Biochemist: What surface does this nanobody cover? The target is a bromodomain-containing protein from Tritrichomonadida.

Target sequence: MLSEFDKTWCQKLLTELNKMPITMPFRQPVDPIRDSAPNYLEVIKTPMDLSTMKKKLLGDEYQTVESFIDDIKLICDNAKLFNGPNSMYALICDDIMNEVQKQYCEKAESADQEWFRSLNRAIAELQEHMRSAPADVSLSFKDAPMPDLSKLSEDQIIQIESELGGGTIDTLEKKWMFLNESVRKKIMEISQ

Starting nanobody: QVQLVESGGGLVQPGGSLRLSCAASGFTIRDYFMSWVRQAPGEGFEWVSSILGDYRLTDGDSAKGRFTTSRDDAKNTLYLQMSNLQPEDTGVYYCATLRLYPVRFTYDSWGQGTQVTVSS

A model of the two together, with the target as the first chain:
Amino acid sequence: MLSEFDKTWCQKLLTELNKMPITMPFRQPVDPIRDSAPNYLEVIKTPMDLSTMKKKLLGDEYQTVESFIDDIKLICDNAKLFNGPNSMYALICDDIMNEVQKQYCEKAESADQEWFRSLNRAIAELQEHMRSAPADVSLSFKDAPMPDLSKLSEDQIIQIESELGGGTIDTLEKKWMFLNESVRKKIMEISQ
Amino acid sequence: QVQLVESGGGLVQPGGSLRLSCAASGFTIRDYFMSWVRQAPGEGFEWVSSILGDYRLTDGDSAKGRFTTSRDDAKNTLYLQMSNLQPEDTGVYYCATLRLYPVRFTYDSWGQGTQVTVSS
Repeated sequence: MLSEFDKTWCQKLLTELNKMPITMPFRQPVDPIRDSAPNYLEVIKTPMDLSTMKKKLLGDEYQTVESFIDDIKLICDNAKLFNGPNSMYALICDDIMNEVQKQYCEKAESADQEWFRSLNRAIAELQEHMRSAPADVSLSFKDAPMPDLSKLSEDQIIQIESELGGGTIDTLEKKWMFLNESVRKKIMEISQ
Repeated sequence: QVQLVESGGGLVQPGGSLRLSCAASGFTIRDYFMSWVRQAPGEGFEWVSSILGDYRLTDGDSAKGRFTTSRDDAKNTLYLQMSNLQPEDTGVYYCATLRLYPVRFTYDSWGQGTQVTVSS
């Protein structure tokens, strides 16, 4: 029986597959009469389609995510067998299976693991954003510690506020990490 | 009435490039599977590539490395950019609408074709 996390993952994948235009042929069972394929069931011993997979998933008939993915592979293998390995359907199926395998490789094993992976991606994006800062913005927190503001004279405060371009000394602590290096150096000089 | 008119074919030396165009009328090409199909002399039709919306489906041998399919929605025109052409690419290139059924597909509308000849 699939975990709630795994069942939800499978449901999301099915929803995405049903939205792909190239899966239209696979959304309902093949009907040999309606679909003009009278020998279909002679060639295809185990029919499968996305609607049948949805019923199986909702009915808890999949014991593993791999068995769910095996049914997608079965849909594709049936299409390749009936239409030929060099058919457009074979290429469509290759693209479907590539997308499915990509999402499966990216799948977390649990909600906790998924949360940590999402956190790590956000951290990497933040780090990349920090690296792309304009030349006048330095984000190095180790280059120059902020000076002790409690020892500043009124003249020093006025000079520092002029370097902040409309900011006040009250905001300096929050802004320090985002000031460009030349501005930080000037503030350090002023505070001596 | 659906109409498809190909252009841009011609004679080119091996290694050369061509850009085929398919002007469509009577429908909005973004809403249909549009395909390029070619036919070498004395042979059957060979699918080259298809596009629907932003999805591209290409033959791994020809379109993946050398051919690129694109669309200009404002001009209602489909394009096939061909590069590094070889003699085996010689044939008539058709623009067609593709319809997918559960166990088969058809080309519902065809252009007249444009001749591509790759020869020294």

Structural biologist: A largely hydrophobic patch, including the target's helical residues Pro21, Ile22, Met88, Tyr89, Leu91 and Ile92, beside loops carrying Val30 and Asp35. Numbering is sequential along each chain, without an antibody scheme. All structures and outcomes here are computed predictions, untested by experiment.

Biochemist: What do Tyr32Ser in CDR1 and Tyr55Leu in CDR2 do together?

Structural biologist: Tyr32 has no lasting contact, while Tyr55 rests on target Ile22 and hydrogen-bonds to Asp95. The modelled interface improves, and both mutations carry forward. Ser32 stays clear, and Leu55 touches both target residues without the hydrogen bond. Binder Leu52 gains target Ile22 and Ile92, so closer hydrophobic packing may help, though neither mutation is isolated.

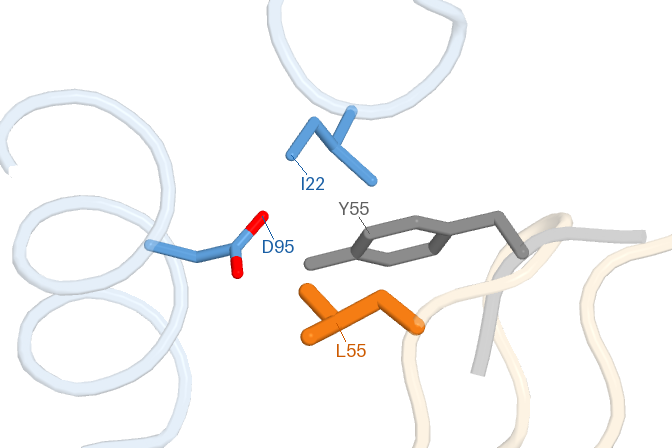
Tyr55Leu beside target Ile22 and Asp95, with the old side chain gray, the new one orange and target residues blue. These views use one predicted model apiece and draw its polar contacts as dashes; the discussion ignores those that don't recur across predictions.

Biochemist: What about adding Phe33Tyr and Leu57Arg?

Structural biologist: Phe33 in CDR1 lies against target Pro21, and Leu57 in CDR2 against Leu91. The predicted loss is large. Both contacts survive, and Tyr33 adds a hydrogen bond to Pro21's backbone. Putting a hydroxyl and a charge against greasy surfaces may cost more than that bond returns.

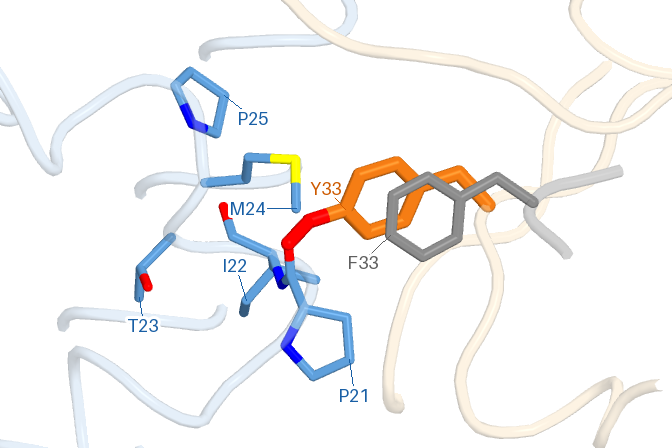
Phe33Tyr near target Pro21, Ile22 and Pro25.

Biochemist: And Val103Gly, in CDR3?

Structural biologist: Val103 nestles among target Val30, Asp35, Tyr40 and Phe82. The modelled interface deteriorates sharply. Glycine only grazes target Phe82, Asn83 and Tyr89. Neighboring binder residues pick up contacts, but these apparently cannot make up for an emptied pocket.

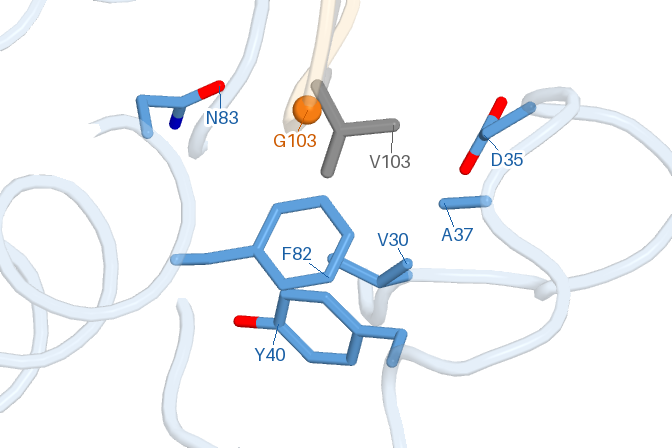
Val103Gly among target Val30, Asp35, Tyr40 and Phe82.

Biochemist: How does Phe105Pro fare in the same loop?

Structural biologist: In the best design so far, Phe105 leans on target Met88. The result is a predicted gain, and proline stays. It meets both Met88 and Tyr89, while the binder's framework residue Asp61 gains a hydrogen bond to target Asn86. Proline restricts the backbone, so it may hold CDR3 in a suitable shape.

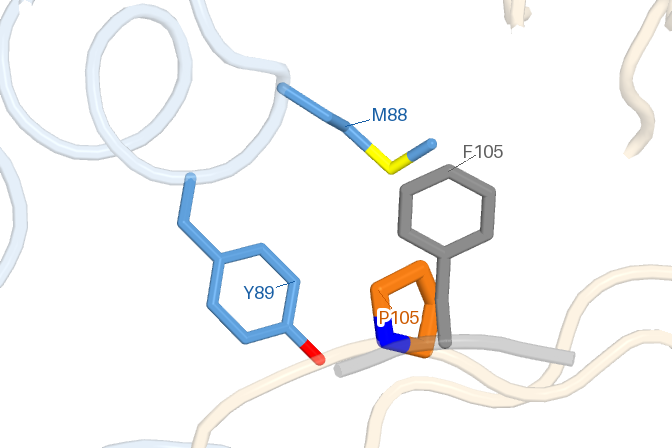
Phe105Pro beside target Met88 and Tyr89.

Biochemist: What happens with Leu100Phe?

Structural biologist: This CDR3 leucine sits between target Ile22, Pro25, Tyr89 and Ile92. A large predicted loss follows, and the nanobody has no reliable placement from which to read contacts. Phenylalanine is also hydrophobic, so shape is the likely problem: a rigid ring may not fit here.

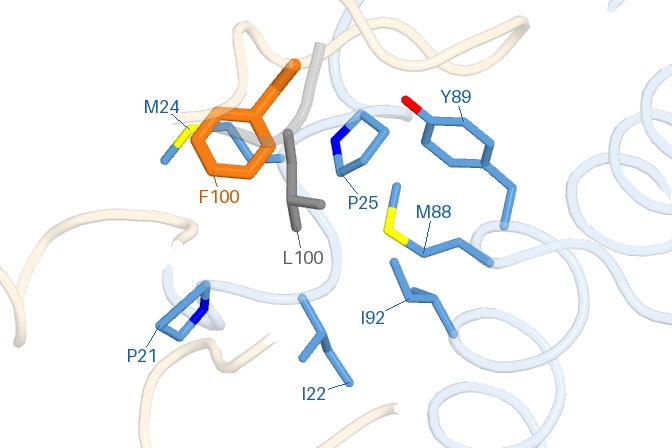
Leu100Phe near target Ile22, Pro25, Tyr89 and Ile92.

Biochemist: Suppose Leu55Tyr is combined with Val103Gly?

Structural biologist: Leu55 now touches target Asp95. Val103 contacts Val30, Ala37 and Phe82, and its backbone hydrogen-bonds to Asn83. The modelled interface deteriorates greatly. Tyr55 regains target Ile22 and the Asp95 hydrogen bond, but Gly103 keeps only the backbone bond. Glycine was costly alone, so this design says little about tyrosine.

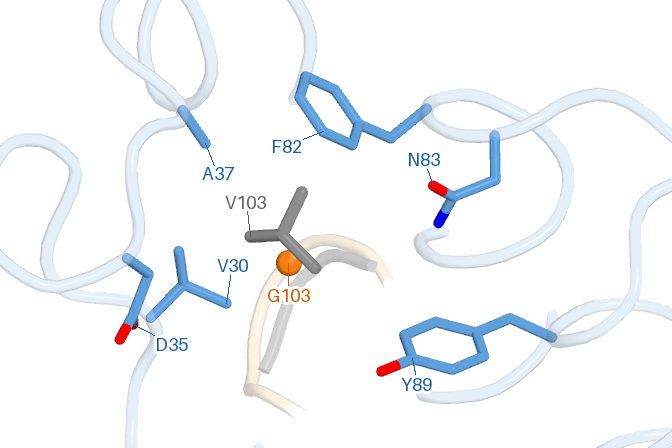
Val103Gly near target Val30, Ala37, Phe82 and Asn83.

Biochemist: What about Ser35Arg with Leu52Tyr?

Structural biologist: The binder's Ser35, in CDR1, just brushes target Met88, and Leu52 in CDR2 lies against Ile22 and Ile92. The predicted loss is severe, and the docking becomes uncertain. Both replacements are bulkier and could crowd this hydrophobic surface, but either might be responsible.

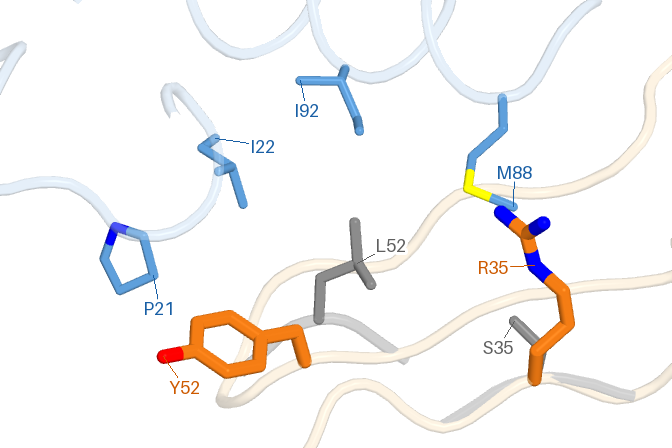
Leu52Tyr and Ser35Arg, overlaid on the earlier design's pose, near target Ile22, Met88 and Ile92.

Biochemist: And Leu100Tyr with Tyr101Ser?

Structural biologist: Leu100 occupies its hydrophobic niche, while Tyr101 hydrogen-bonds through its backbone to target Tyr89. Here the modelled interface deteriorates badly, leaving no trustworthy arrangement. As with phenylalanine, a ring at 100 may be too bulky, although the serine could contribute.

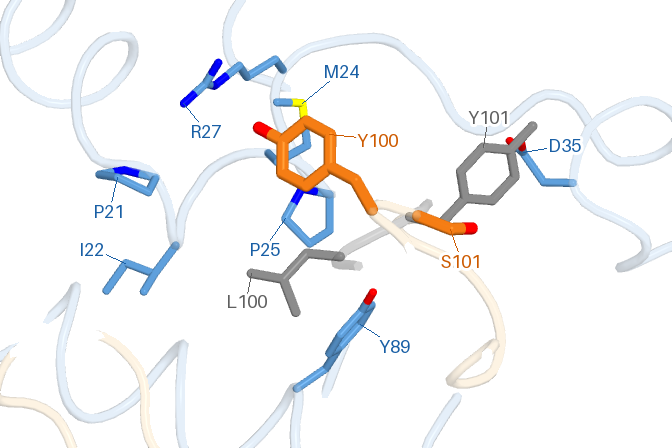
Leu100Tyr and Tyr101Ser, overlaid on the earlier design's pose, near target Ile22, Pro25 and Tyr89.

Biochemist: What does Arg104Phe do?

Structural biologist: Arg104 in CDR3 hydrogen-bonds to the backbone of target Asp35 and Ser36. The mutation brings a large predicted loss. Phenylalanine only skims that loop, and binder Phe33 and Leu52 lose their previous contacts. A rigid, nonpolar ring may suit this polar edge poorly and shift the nanobody.

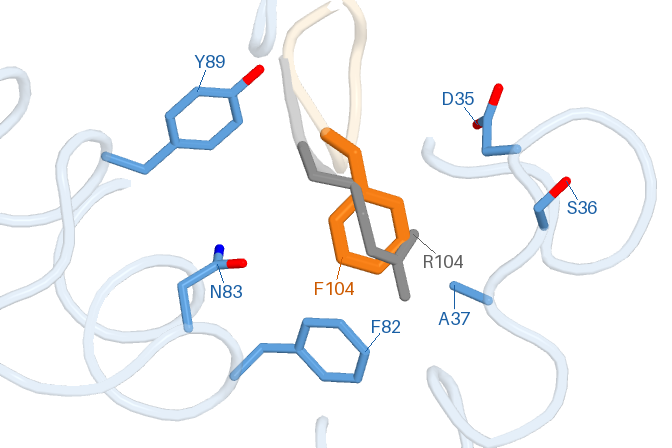
Arg104Phe near target Asp35, Ser36 and Tyr89.

Biochemist: How about Val103Trp?

Structural biologist: Valine sits against target Val30, Ala37 and Phe82, with its backbone bonded to Asn83. The modelled interface deteriorates steeply. Tryptophan keeps the nonpolar contacts and reaches Asp35, but loses that bond, and binder Asp61 lets go of target Asn86. Together with glycine, this suggests a pocket that needs filling but has limited room.

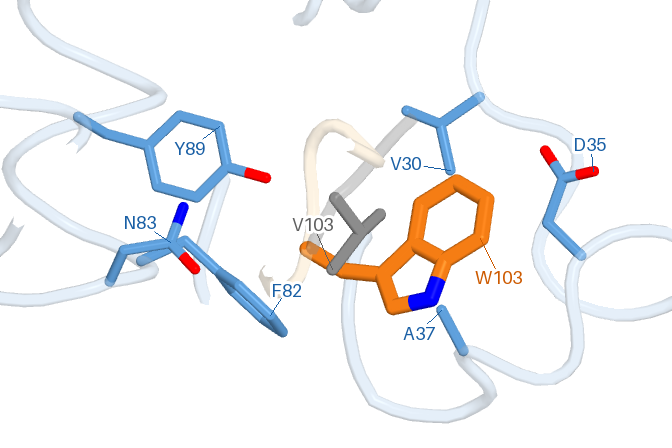
Val103Trp among target Val30, Asp35, Ala37 and Phe82.

Biochemist: What comes of Asp59Leu plus Arg104Gln?

Structural biologist: Asp59 in CDR2 grazes target Asn86, and Arg104 bonds to the Asp35 and Ser36 backbone. The modelled interface is essentially unchanged, and neither mutation is kept. Leu59 rests on target Asn86 as binder Asp61 leaves it. Gln104 drops arginine's bonds, while its backbone bonds to target Tyr89. Unless leucine compensates, arginine's bonds seem dispensable, and phenylalanine's trouble may be its shape or nonpolar character.

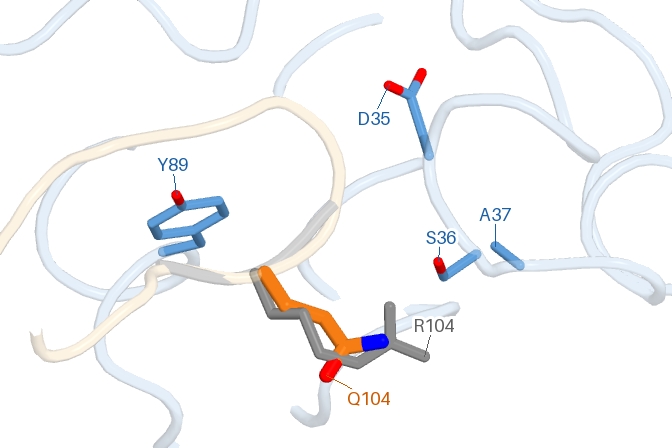
Arg104Gln near target Asp35, Ser36 and Tyr89.

Biochemist: And Leu98Val with Tyr101Asn, both in CDR3?

Structural biologist: Leu98 touches target Met88, and Tyr101 makes its backbone bond to Tyr89. The modelled interface improves, making this the best design so far. Val98 and Asn101 preserve those interactions, and binder Val103 regains target Tyr40, though some other contacts fade. Smaller side chains may let the loop settle, but the contacts give no clear explanation or way to divide the credit.

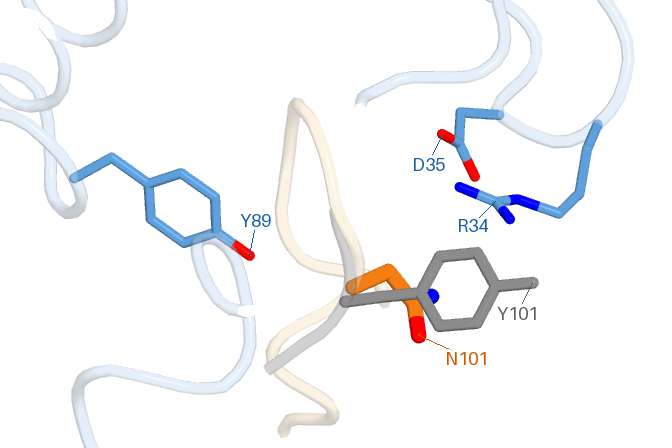
Tyr101Asn near target Arg34, Asp35 and Tyr89.

Biochemist: From there, what about Asn101Trp and Pro105Leu?

Structural biologist: Asn101's backbone bonds to target Tyr89, and Pro105 lies against Met88 and Tyr89. The pair gives a heavy predicted loss. Trp101 keeps the bond, but Leu105 touches only Met88, and binder Leu100 loses target Ile22. Giving up proline's rigidity could be the cause, as could tryptophan's bulk.

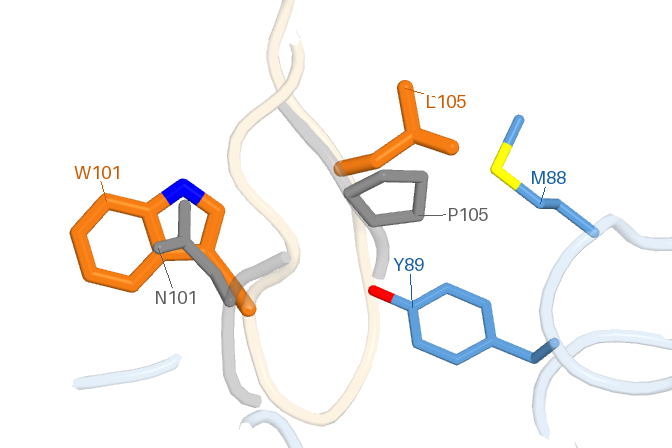
Pro105Leu and Asn101Trp beside target Met88 and Tyr89.

Biochemist: What do Ser35Thr and Thr58Val change?

Structural biologist: Binder Ser35 lightly touches target Met88, as Thr58 in CDR2 does Leu91. There is no appreciable predicted gain or loss, so neither is adopted. The new side chains remain just as peripheral, which probably explains why these modest changes matter little.

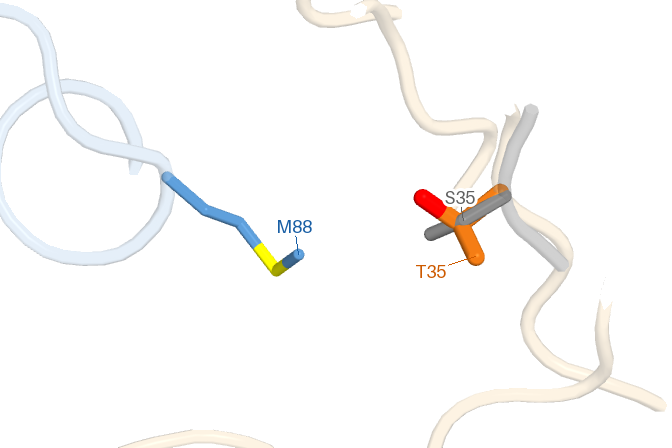
Ser35Thr near target Met88.

Biochemist: And Phe33Gly?

Structural biologist: Phe33 covers target Pro21. The modelled interface deteriorates, though less than in the other losses. Glycine makes no lasting contact, and binder Leu57 reaching target Ile92 apparently does not compensate. Aromatic rings stack well against proline, which is probably what goes missing.

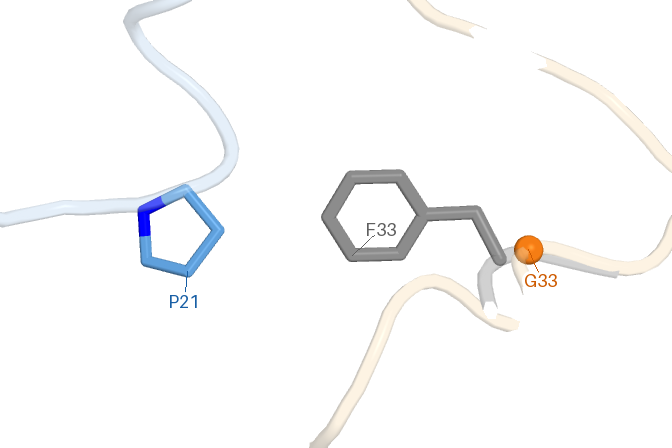
Phe33Gly beside target Pro21.

Biochemist: Which design comes out best overall?

Structural biologist: The one carrying Tyr32Ser, Tyr55Leu, Leu98Val, Tyr101Asn and Phe105Pro. It shows a large predicted gain over the start, and its interface is modelled with confidence.

Final nanobody: QVQLVESGGGLVQPGGSLRLSCAASGFTIRDSFMSWVRQAPGEGFEWVSSILGDLRLTDGDSAKGRFTTSRDDAKNTLYLQMSNLQPEDTGVYYCATVRLNPVRPTYDSWGQGTQVTVSS

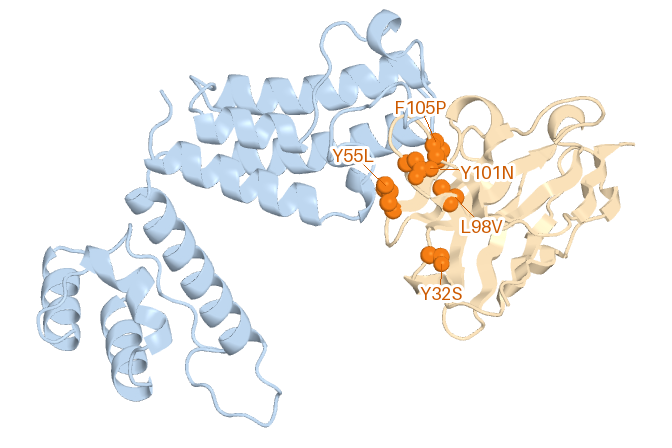
The final complex, with the target pale blue, the binder pale orange and side chains that differ from the start as orange spheres.

Biochemist: So what does this target want from a binder?

Structural biologist: The predictions favor closely fitted hydrophobic side chains. In CDR3, that means leucine at 100 against target Ile22, Pro25 and Ile92, valine at 103 in the pocket of Val30, Ala37, Tyr40 and Phe82, and proline at 105 on Met88 and Tyr89. Binder Phe33 covers target Pro21, while the leucines at 52, 55 and 57, Val98 and framework Trp47 cover the remaining helical patch.

Polar interactions complete the fit: the binder's backbone at 101, 103 and 104 bonds to target Tyr89 or Asn83, Arg104 reaches the Ser36 backbone, and Asp61 bonds to Asn86. The predictions argue against aromatic rings at 100, 103 or 104 and against glycine at 33 or 103. Less certainly, since those mutations come in pairs, they disfavor bulky polar or charged groups against the hydrophobic patch, even where a hydrogen bond is gained.